Mutations in an antibody Fv directed at VF_0530

The target was the DNA-binding protein VF_0530, taken as this sequence: MSNQELFSNNPLQGVKLEQVVEELVEQYGWELLHAYLQLNCFKNNPDIKSAVKFLRKTQWAQEKVDNFYLYRLKNLPKPDDVQYELPPRDRVIPEDHKPGEPCELSFSDAKRIMEKKETKQRARARKQRSNASNPWGN

The starting Fv, with VH and VL each numbered sequentially, was: VH: EVQLQESGPSLVKPSQTLSLTCSVTGDSSNINVWNWIRKFPGNKLEYMGYILRNGDTSYSPSLKSRISITRDTSKNQHYLQLNSVTSEDTATYYCASIIYLETYQLDYWGQGTTLTVSS VL: DIVMTQSHKFMSTSVGHRVSITCKASQDVANMLAWYQQKPGQSPKLLIYWITDRYTGVPDRFTGSGSGTDFTLTISNVQSEDLADYFCQQDSVDPDTFGGGTKLEIK

Here is the predicted structure of the unmutated complex.
Amino acid sequence: MSNQELFSNNPLQGVKLEQVVEELVEQYGWELLHAYLQLNCFKNNPDIKSAVKFLRKTQWAQEKVDNFYLYRLKNLPKPDDVQYELPPRDRVIPEDHKPGEPCELSFSDAKRIMEKKETKQRARARKQRSNASNPWGN
Amino acid sequence: EVQLQESGPSLVKPSQTLSLTCSVTGDSSNINVWNWIRKFPGNKLEYMGYILRNGDTSYSPSLKSRISITRDTSKNQHYLQLNSVTSEDTATYYCASIIYLETYQLDYWGQGTTLTVSS
Amino acid sequence: DIVMTQSHKFMSTSVGHRVSITCKASQDVANMLAWYQQKPGQSPKLLIYWITDRYTGVPDRFTGSGSGTDFTLTISNVQSEDLADYFCQQDSVDPDTFGGGTKLEIK
Repeated sequence: MSNQELFSNNPLQGVKLEQVVEELVEQYGWELLHAYLQLNCFKNNPDIKSAVKFLRKTQWAQEKVDNFYLYRLKNLPKPDDVQYELPPRDRVIPEDHKPGEPCELSFSDAKRIMEKKETKQRARARKQRSNASNPWGN
Repeated sequence: EVQLQESGPSLVKPSQTLSLTCSVTGDSSNINVWNWIRKFPGNKLEYMGYILRNGDTSYSPSLKSRISITRDTSKNQHYLQLNSVTSEDTATYYCASIIYLETYQLDYWGQGTTLTVSS
Repeated sequence: DIVMTQSHKFMSTSVGHRVSITCKASQDVANMLAWYQQKPGQSPKLLIYWITDRYTGVPDRFTGSGSGTDFTLTISNVQSEDLADYFCQQDSVDPDTFGGGTKLEIK
């Protein structure tokens, strides 16, 4: 089965990263996207081209953005455990999972989610620092 | 610990092809972009290009006709090839990557390798 | 290509003083501005990213500021170990480009 047939129900199929970012920014705006995604490319004088360039270089950030596109903008049902472990662009979306209206987002909900994520991210950052040398000696 | 190390010849003749290797040791699972930068004798830095984990490349326009960046994922190596070199390609060559997720910039560099183009 | 201009190739100061190194971009580089420090015989080290954020372990006497096209790296309470070349870099639009560098000398 060709990739085109296998991924034909995935809304990311054939959609360039620039278009993903453009659609997200049009729907939610830079400030709300930053509140949910916590990506510096969306804060302080952002623009589409620089954000896309950054995301192409930073796979984990690109996957966060692609994931947001699928499950917040397109409002797809959550993936099963097998598909969840794959990058969003590699997921096979069931035929009965159809795009819905974009999720409504709020700044207050983003703050609540951010507080939970800060605890997780501090633990992950400490692990990364312990596993890699820092040229500044930390 | 993650380490980047450039290797290759220190001398190449004009019109030949320069070939350099960047070897990555340690846990490289978080590296998604591999870059080449060079520093000329006059202390000017030039960004040469990069290769992404998915194989996509981007090259400086001034080098695009002569440069190729490739990688071998099984060996944890990536390679710089620069064709038709001249004495103006004499420089210290660095490989660099993004290692700490929160920086999004070239936060880790190899030691550099100096290459002279001379007849 | 975006041209990054550091107007002073050399700057001289004394320990404990404050120095500001400037960088000007030929067009708006959004928030994609970094500073690197390179000591003699060493590779460049990331110092500041996203205009103002210090890389982990960088002393807080190093501060970045600016927006759009005009950027400044300020070193307060200069120490003898700050003797180095300092480069700005934009990563907004390919290709990445660096400033010409500013060598900081300590009297």

All structures and binding outcomes were predicted by computation, and none was checked by experiment.

The first variant carried VL Ala30Ser in CDR-L1, where alanine had only grazed target Asn45, Asp47 and Ser50. Computed binding was essentially unchanged, and the starting design remained the template. Serine formed a hydrogen bond to the backbone of Asn45, but losses elsewhere, including the bond from VL Asp53 to target Asn40, may have offset it.

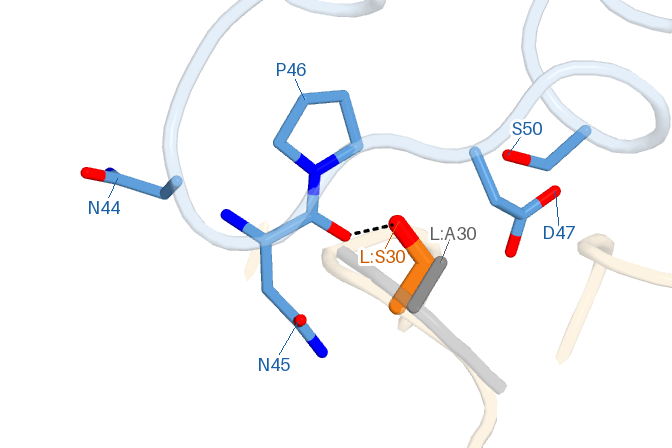
VL Ala30Ser is shown near target Asn45, Asp47 and Ser50, with the old side chain gray, the new one orange and target residues blue. In every panel, a dashed line is a polar contact in that particular model; the discussion ignores those that don't recur across predictions.

VH Asn32Asp put a negative charge on a CDR-H1 residue that had rested against target Gln59. Computed binding went down, and the mutation was dropped. No reliable pose emerged, so a penalty for partly burying the charge was only a conjecture.

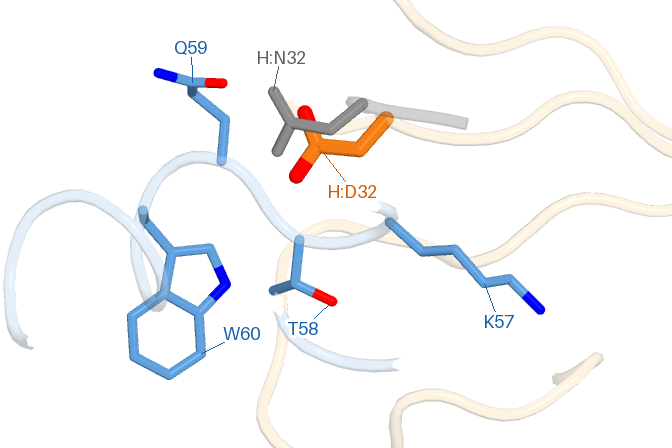
VH Asn32Asp is shown beside target Lys57 through Trp60.

The next variant combined VH Tyr104Phe, VL Asp28Asn and VL Thr56Ile. The CDR-H3 tyrosine had lain against target Asn40, Phe54, Thr58 and Trp60, while the aspartate and the threonine backbone had hydrogen-bonded to target Asn45 and Asn134, respectively. The calculation disfavored the set, and the template stood. Without a dependable structure, no single mutation could be blamed.

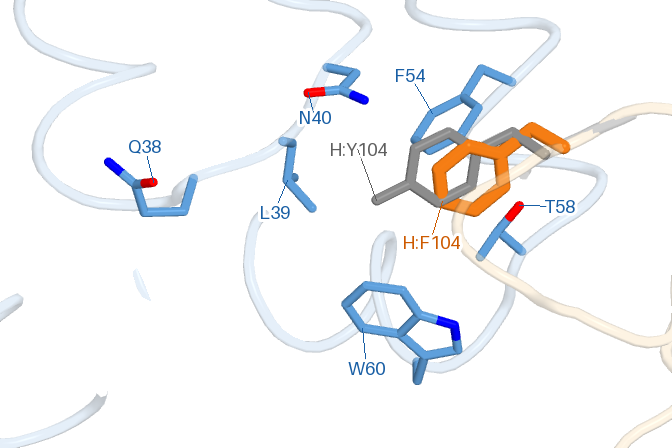
VH Tyr104Phe is shown among target Asn40, Phe54, Thr58 and Trp60.

VL Asp91Glu lengthened a CDR-L3 side chain that had formed salt bridges with target Lys53 and Lys57. The modelled interface improved greatly, and this variant became the template. Glutamate preserved a hydrogen bond from its backbone to Lys53 but paired its charge only with Lys57. Meanwhile VH Tyr100 left target Ala132, settled against Phe54 and Lys57, and hydrogen-bonded to the latter. The gain may have come from this reorganization around Lys57.

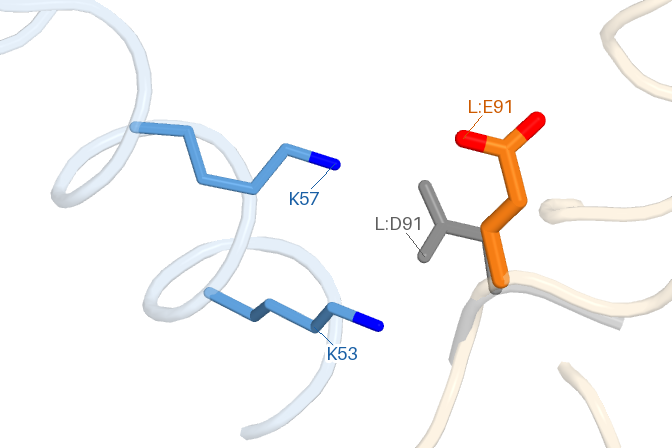
VL Asp91Glu is shown with target Lys53 and Lys57.

In CDR-H3, VH Leu101Trp enlarged a residue that had brushed target Trp60. The calculation showed no real preference, so leucine stayed. The indole reached target Gln128, and VH Glu102 gained a hydrogen bond to target Gln121, but these contacts were perhaps too peripheral to matter.

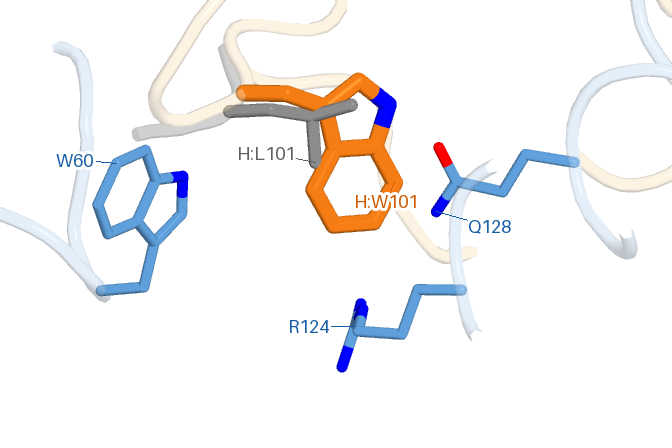
VH Leu101Trp is shown near target Trp60, Arg124 and Gln128.

VH Leu52Ile moved the branch point of a CDR-H2 side chain lying against target Lys57. Computed binding went up, and isoleucine entered the template. It still touched Lys57, and VH Tyr50 regained a contact with that lysine. Elsewhere, VH Glu102 bonded to target Gln121 and VL Tyr55 met target Trp136. The β-branched shape plausibly allowed a closer fit around the hydrocarbon stem of the lysine.

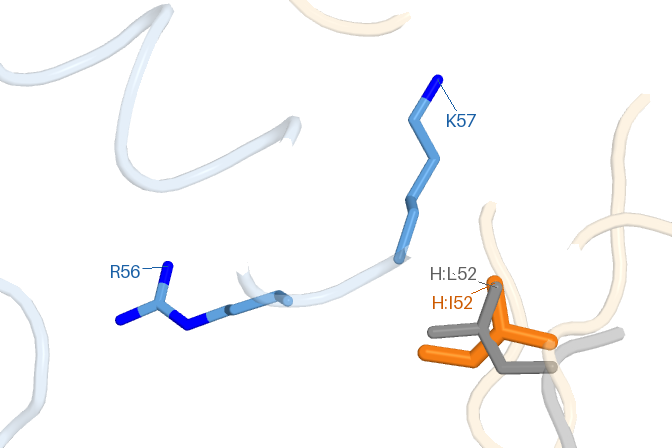
VH Leu52Ile is shown beside target Arg56 and Lys57.

VL Glu91Ala removed the carboxylate that had paired with target Lys57. The modelled interface deteriorated sharply, and glutamate was retained. The complex could not be placed with confidence, but an uncompensated loss of the salt bridge was a likely cause in this template.

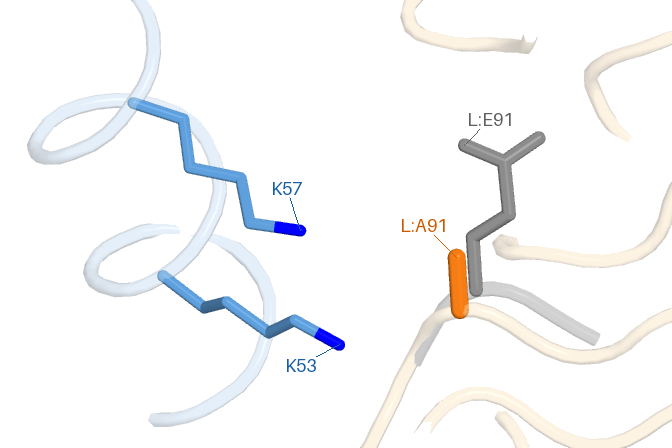
VL Glu91Ala is shown with target Lys53 and Lys57.

VH Leu101Lys introduced a positive charge where leucine had skimmed target Trp60. Computed binding held about level, and the template was left alone. Lysine touched Trp60 just as lightly, and although the bond from VH Glu102 to target Gln121 was among the contacts lost, the position appeared tolerant of very different side chains.

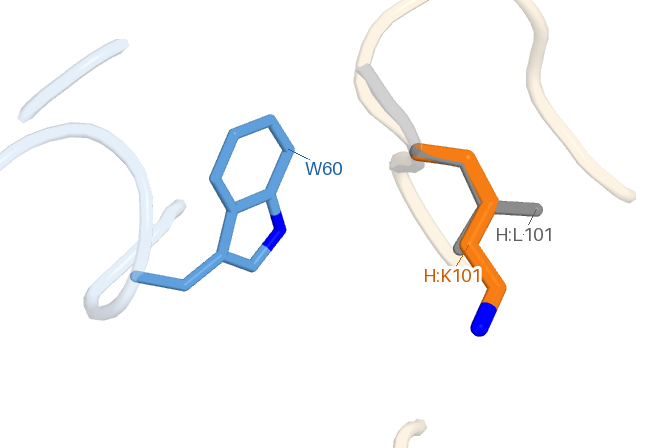
VH Leu101Lys is shown next to target Trp60.

VH Tyr100Leu replaced the CDR-H3 ring that had pressed against target Phe54, Lys57 and Thr58 and hydrogen-bonded to Lys57. This variant was disfavored by the calculation and set aside. Leucine kept the same packing partners and the bond from its backbone to target Trp60, but lost the hydrogen bond to Lys57. The VL Glu91 salt bridge and the contact of VL Trp50 with target Phe54 also disappeared, suggesting that tyrosine helped to organize its surroundings.

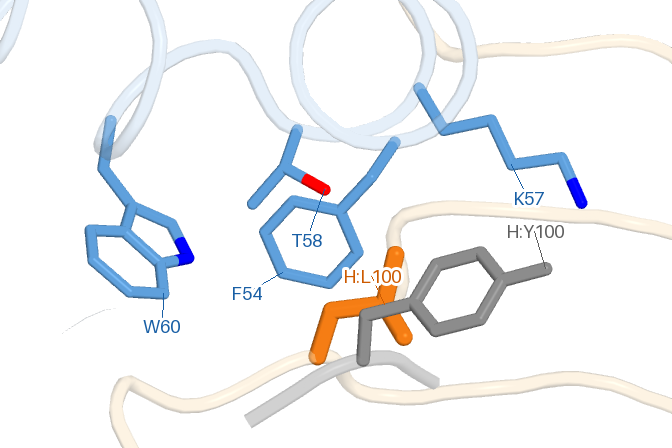
VH Tyr100Leu is shown among target Phe54, Lys57, Thr58 and Trp60.

VH Ile52Ala, VH Leu101Glu and VL Glu91Asp were then made together. The isoleucine and the VL glutamate had both engaged target Lys57, while the leucine had lain at the edge of target Trp60. Computed binding fell steeply, and none was kept. No trustworthy pose was obtained. Shortening both partners of Lys57 may have loosened that site, but their effects could not be separated from that of the new charge.

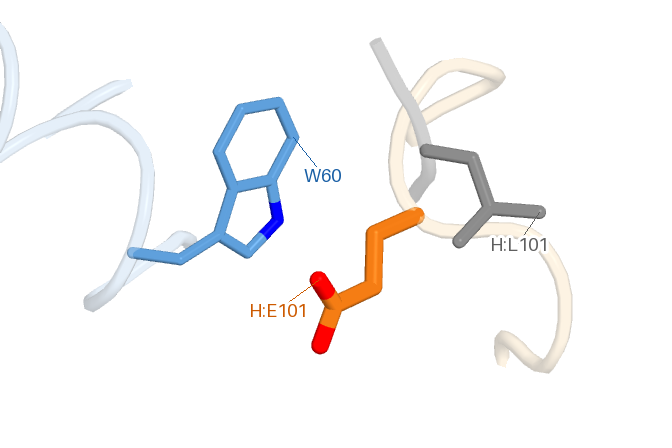
VH Leu101Glu is shown next to target Trp60.

Another variant joined VL Asp28Tyr, Asn31Asp and Ser92Pro. In CDR-L1, Asp28 had bonded to target Asn45, and Asn31 to the target backbone at Asn40, Lys43 and Asn44; in CDR-L3, Ser92 had scarcely reached target Ser50 and Lys53. The calculation strongly disfavored the combination, which was discarded. Its geometry was uncertain. An aspartate side chain cannot ordinarily donate hydrogen bonds to backbone carbonyls, though the bulky tyrosine or rigid proline might equally have been responsible.

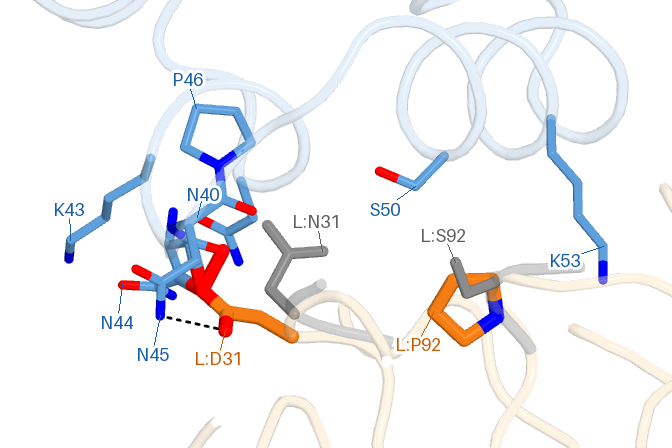
VL Asn31Asp and Ser92Pro are shown with target Asn40, Lys43, Asn44, Ser50 and Lys53.

VL Asp96Leu exchanged a CDR-L3 acid, salt-bridged to target Lys53, for a hydrophobic residue of similar shape. The modelled interface deteriorated, so aspartate remained. Leucine made only glancing contact with Lys53, and VH Tyr100 lost its hydrogen bond to target Lys57. A new bond from VL Ser92 to target Ser50 apparently could not make up for the missing charge pair.

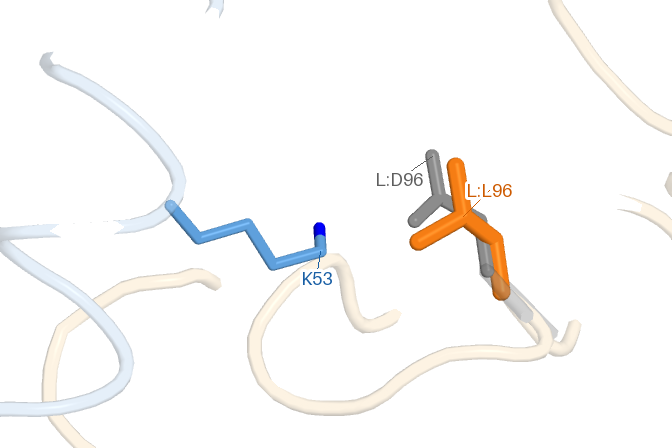
VL Asp96Leu is shown beside target Lys53.

VH Leu101Lys and VL Glu91Ala were next combined with VH Thr103Lys. The leucine had grazed target Trp60, the glutamate had paired with target Lys57, and the CDR-H3 threonine had made no lasting contact. Computed binding rose, and all three mutations passed into the template. VH Lys101 only brushed Trp60, VH Lys103 found no steady partner, and VL Ala91 kept just its backbone bond to target Lys53. VH Tyr100 also lost its hydrogen bond to Lys57. The contacts did not explain the gain. Since Leu101Lys alone had been neutral and Glu91Ala alone very costly, the result pointed to an effect of Lys103 or of the combination.

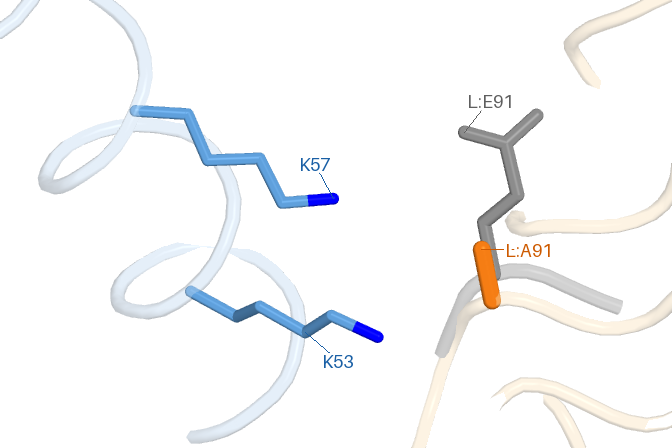
VL Glu91Ala is shown in the combined variant with target Lys53 and Lys57.

VL Ser92Gln extended a CDR-L3 residue in faint contact with target Ser50 and Lys53. A large drop in computed binding followed, and serine was kept. Glutamine lightly touched the same residues along with target Asn45 and Asp47, and the pose shifted. Despite new contacts, including a salt bridge from VH Asp56 to target Arg56, VH Ile52 and Tyr100 came away from target Lys57. The longer side chain may not have fitted the earlier arrangement.

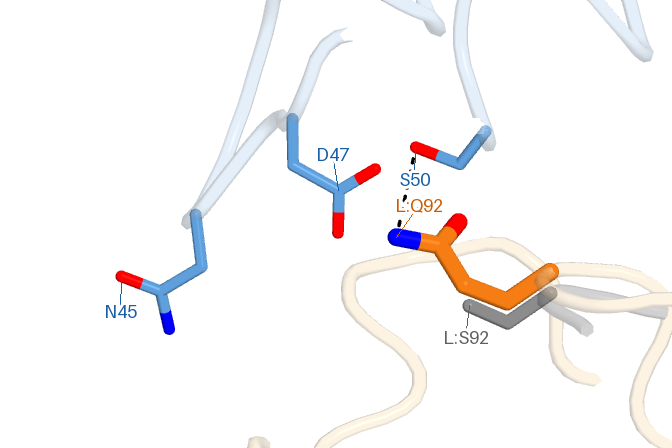
VL Ser92Gln is shown near target Asn45, Asp47 and Ser50, with the old binder laid onto the new pose.

VH Tyr100Ala, VH Glu102Tyr and VL Met32Trp came as a group. The tyrosine had contacted target Phe54, Lys57 and Thr58; the glutamate had leaned on target Trp60 and paired with Lys64; and the methionine had just reached target Ser50 and Phe54. The modelled interface deteriorated severely, and the template was unchanged. With no credible pose, the lost ring, the lost charge and the added bulk all remained possible causes.

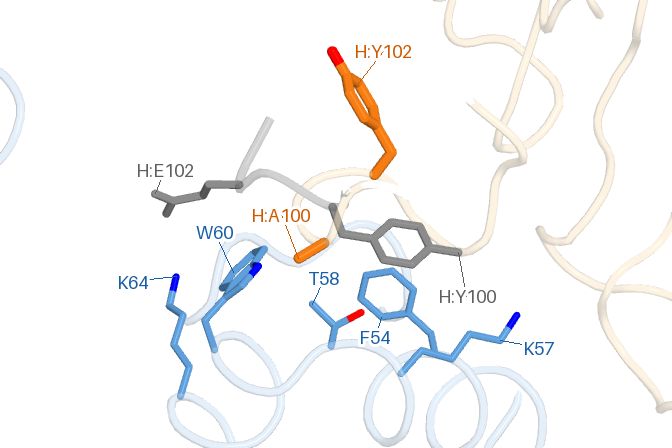
VH Tyr100Ala and Glu102Tyr are shown with target Phe54, Lys57, Trp60 and Lys64, the variant being laid onto the template's pose.

VL Ala30Pro altered the CDR-L1 alanine that sat loosely by target Asn45, Asp47 and Ser50. The calculation favored this variant, which became the template. Proline rested on Ser50 and formed a main-chain hydrogen bond with the backbone of Asn45. VL Asn31 gained a bond to the target backbone at Cys41, VH Asn32 did so at Lys57, and VH Tyr50 met target Lys53. Serine had also bonded to Asn45 without benefit, so the advantage probably lay in the packing of the ring and its restraint of the loop.

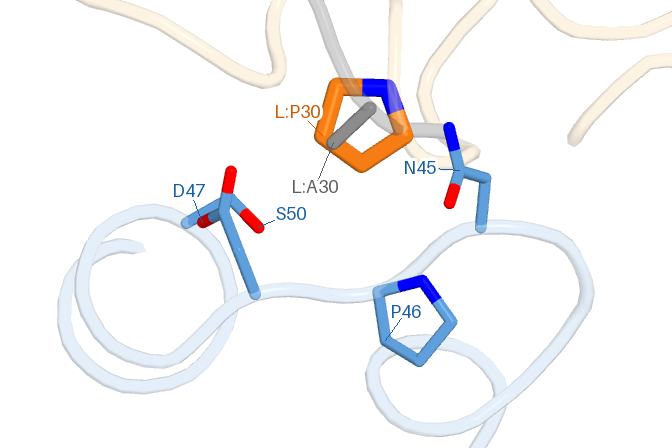
VL Ala30Pro is shown with target Asn45, Pro46, Asp47 and Ser50.

VL Asn31Tyr replaced the neighboring amide, which had hydrogen-bonded to the target backbone at Asn40, Cys41 and Lys43. Computed binding went far down, and asparagine stayed. The prediction gave no reliable arrangement, but a large ring was unlikely to reproduce those bonds in the same space.

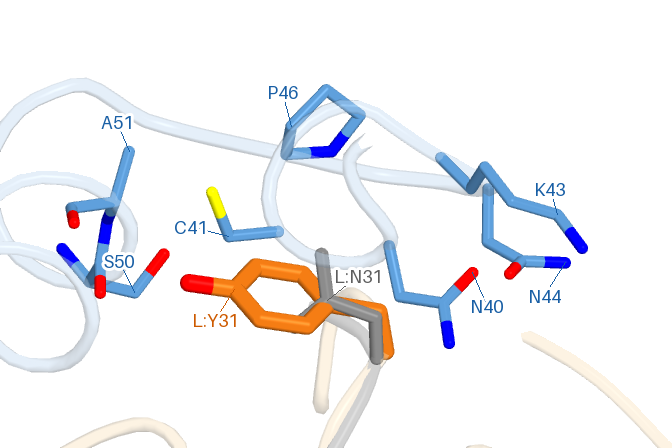
VL Asn31Tyr is shown near target Asn40, Cys41 and Lys43, with the variant laid onto the template's pose.

The best design overall carried VH Leu52Ile, Leu101Lys and Thr103Lys with VL Ala30Pro and Asp91Ala, and its computed binding was far above that of the start. Its sequence was: VH: EVQLQESGPSLVKPSQTLSLTCSVTGDSSNINVWNWIRKFPGNKLEYMGYIIRNGDTSYSPSLKSRISITRDTSKNQHYLQLNSVTSEDTATYYCASIIYKEKYQLDYWGQGTTLTVSS VL: DIVMTQSHKFMSTSVGHRVSITCKASQDVPNMLAWYQQKPGQSPKLLIYWITDRYTGVPDRFTGSGSGTDFTLTISNVQSEDLADYFCQQASVDPDTFGGGTKLEIK

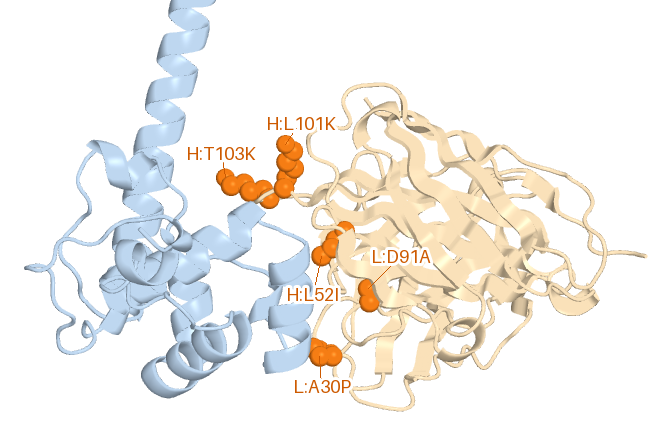
The whole final complex is shown with the target pale blue, the binder pale orange and the side chains that differ from the start as orange spheres.

The predictions favored a binder gathered around the target helix bearing Lys53, Phe54, Arg56 and Lys57. Aromatic and branched side chains at VH Val33, Tyr50, Ile52 and Tyr100 surrounded Lys57, with isoleucine preferred to leucine at position 52 and tyrosine to leucine at 100. VH Tyr100, VL Met32 and VL Trp50 covered Phe54. Acids met the target's positive charges: VL Asp94 and Asp96 at Lys53, VH Asp56 at Arg56, and VH Glu102 at Lys64. Along target Asn40 to Asn45, the calculation favored a rigid proline at VL 30 and a small hydrogen-bonding amide at VL 31. Early contacts with the target's C-terminal tail were absent from the final model.

The predictions argued against enlarging VL Asn31 or Ser92, making VL Asp96 hydrophobic, or placing an acid at VH 32. VH 101 tolerated leucine, tryptophan or lysine. The preference at VL 91 depended on context: glutamate was strongly favored over aspartate, while alanine was favored only in company with lysines at VH 101 and 103.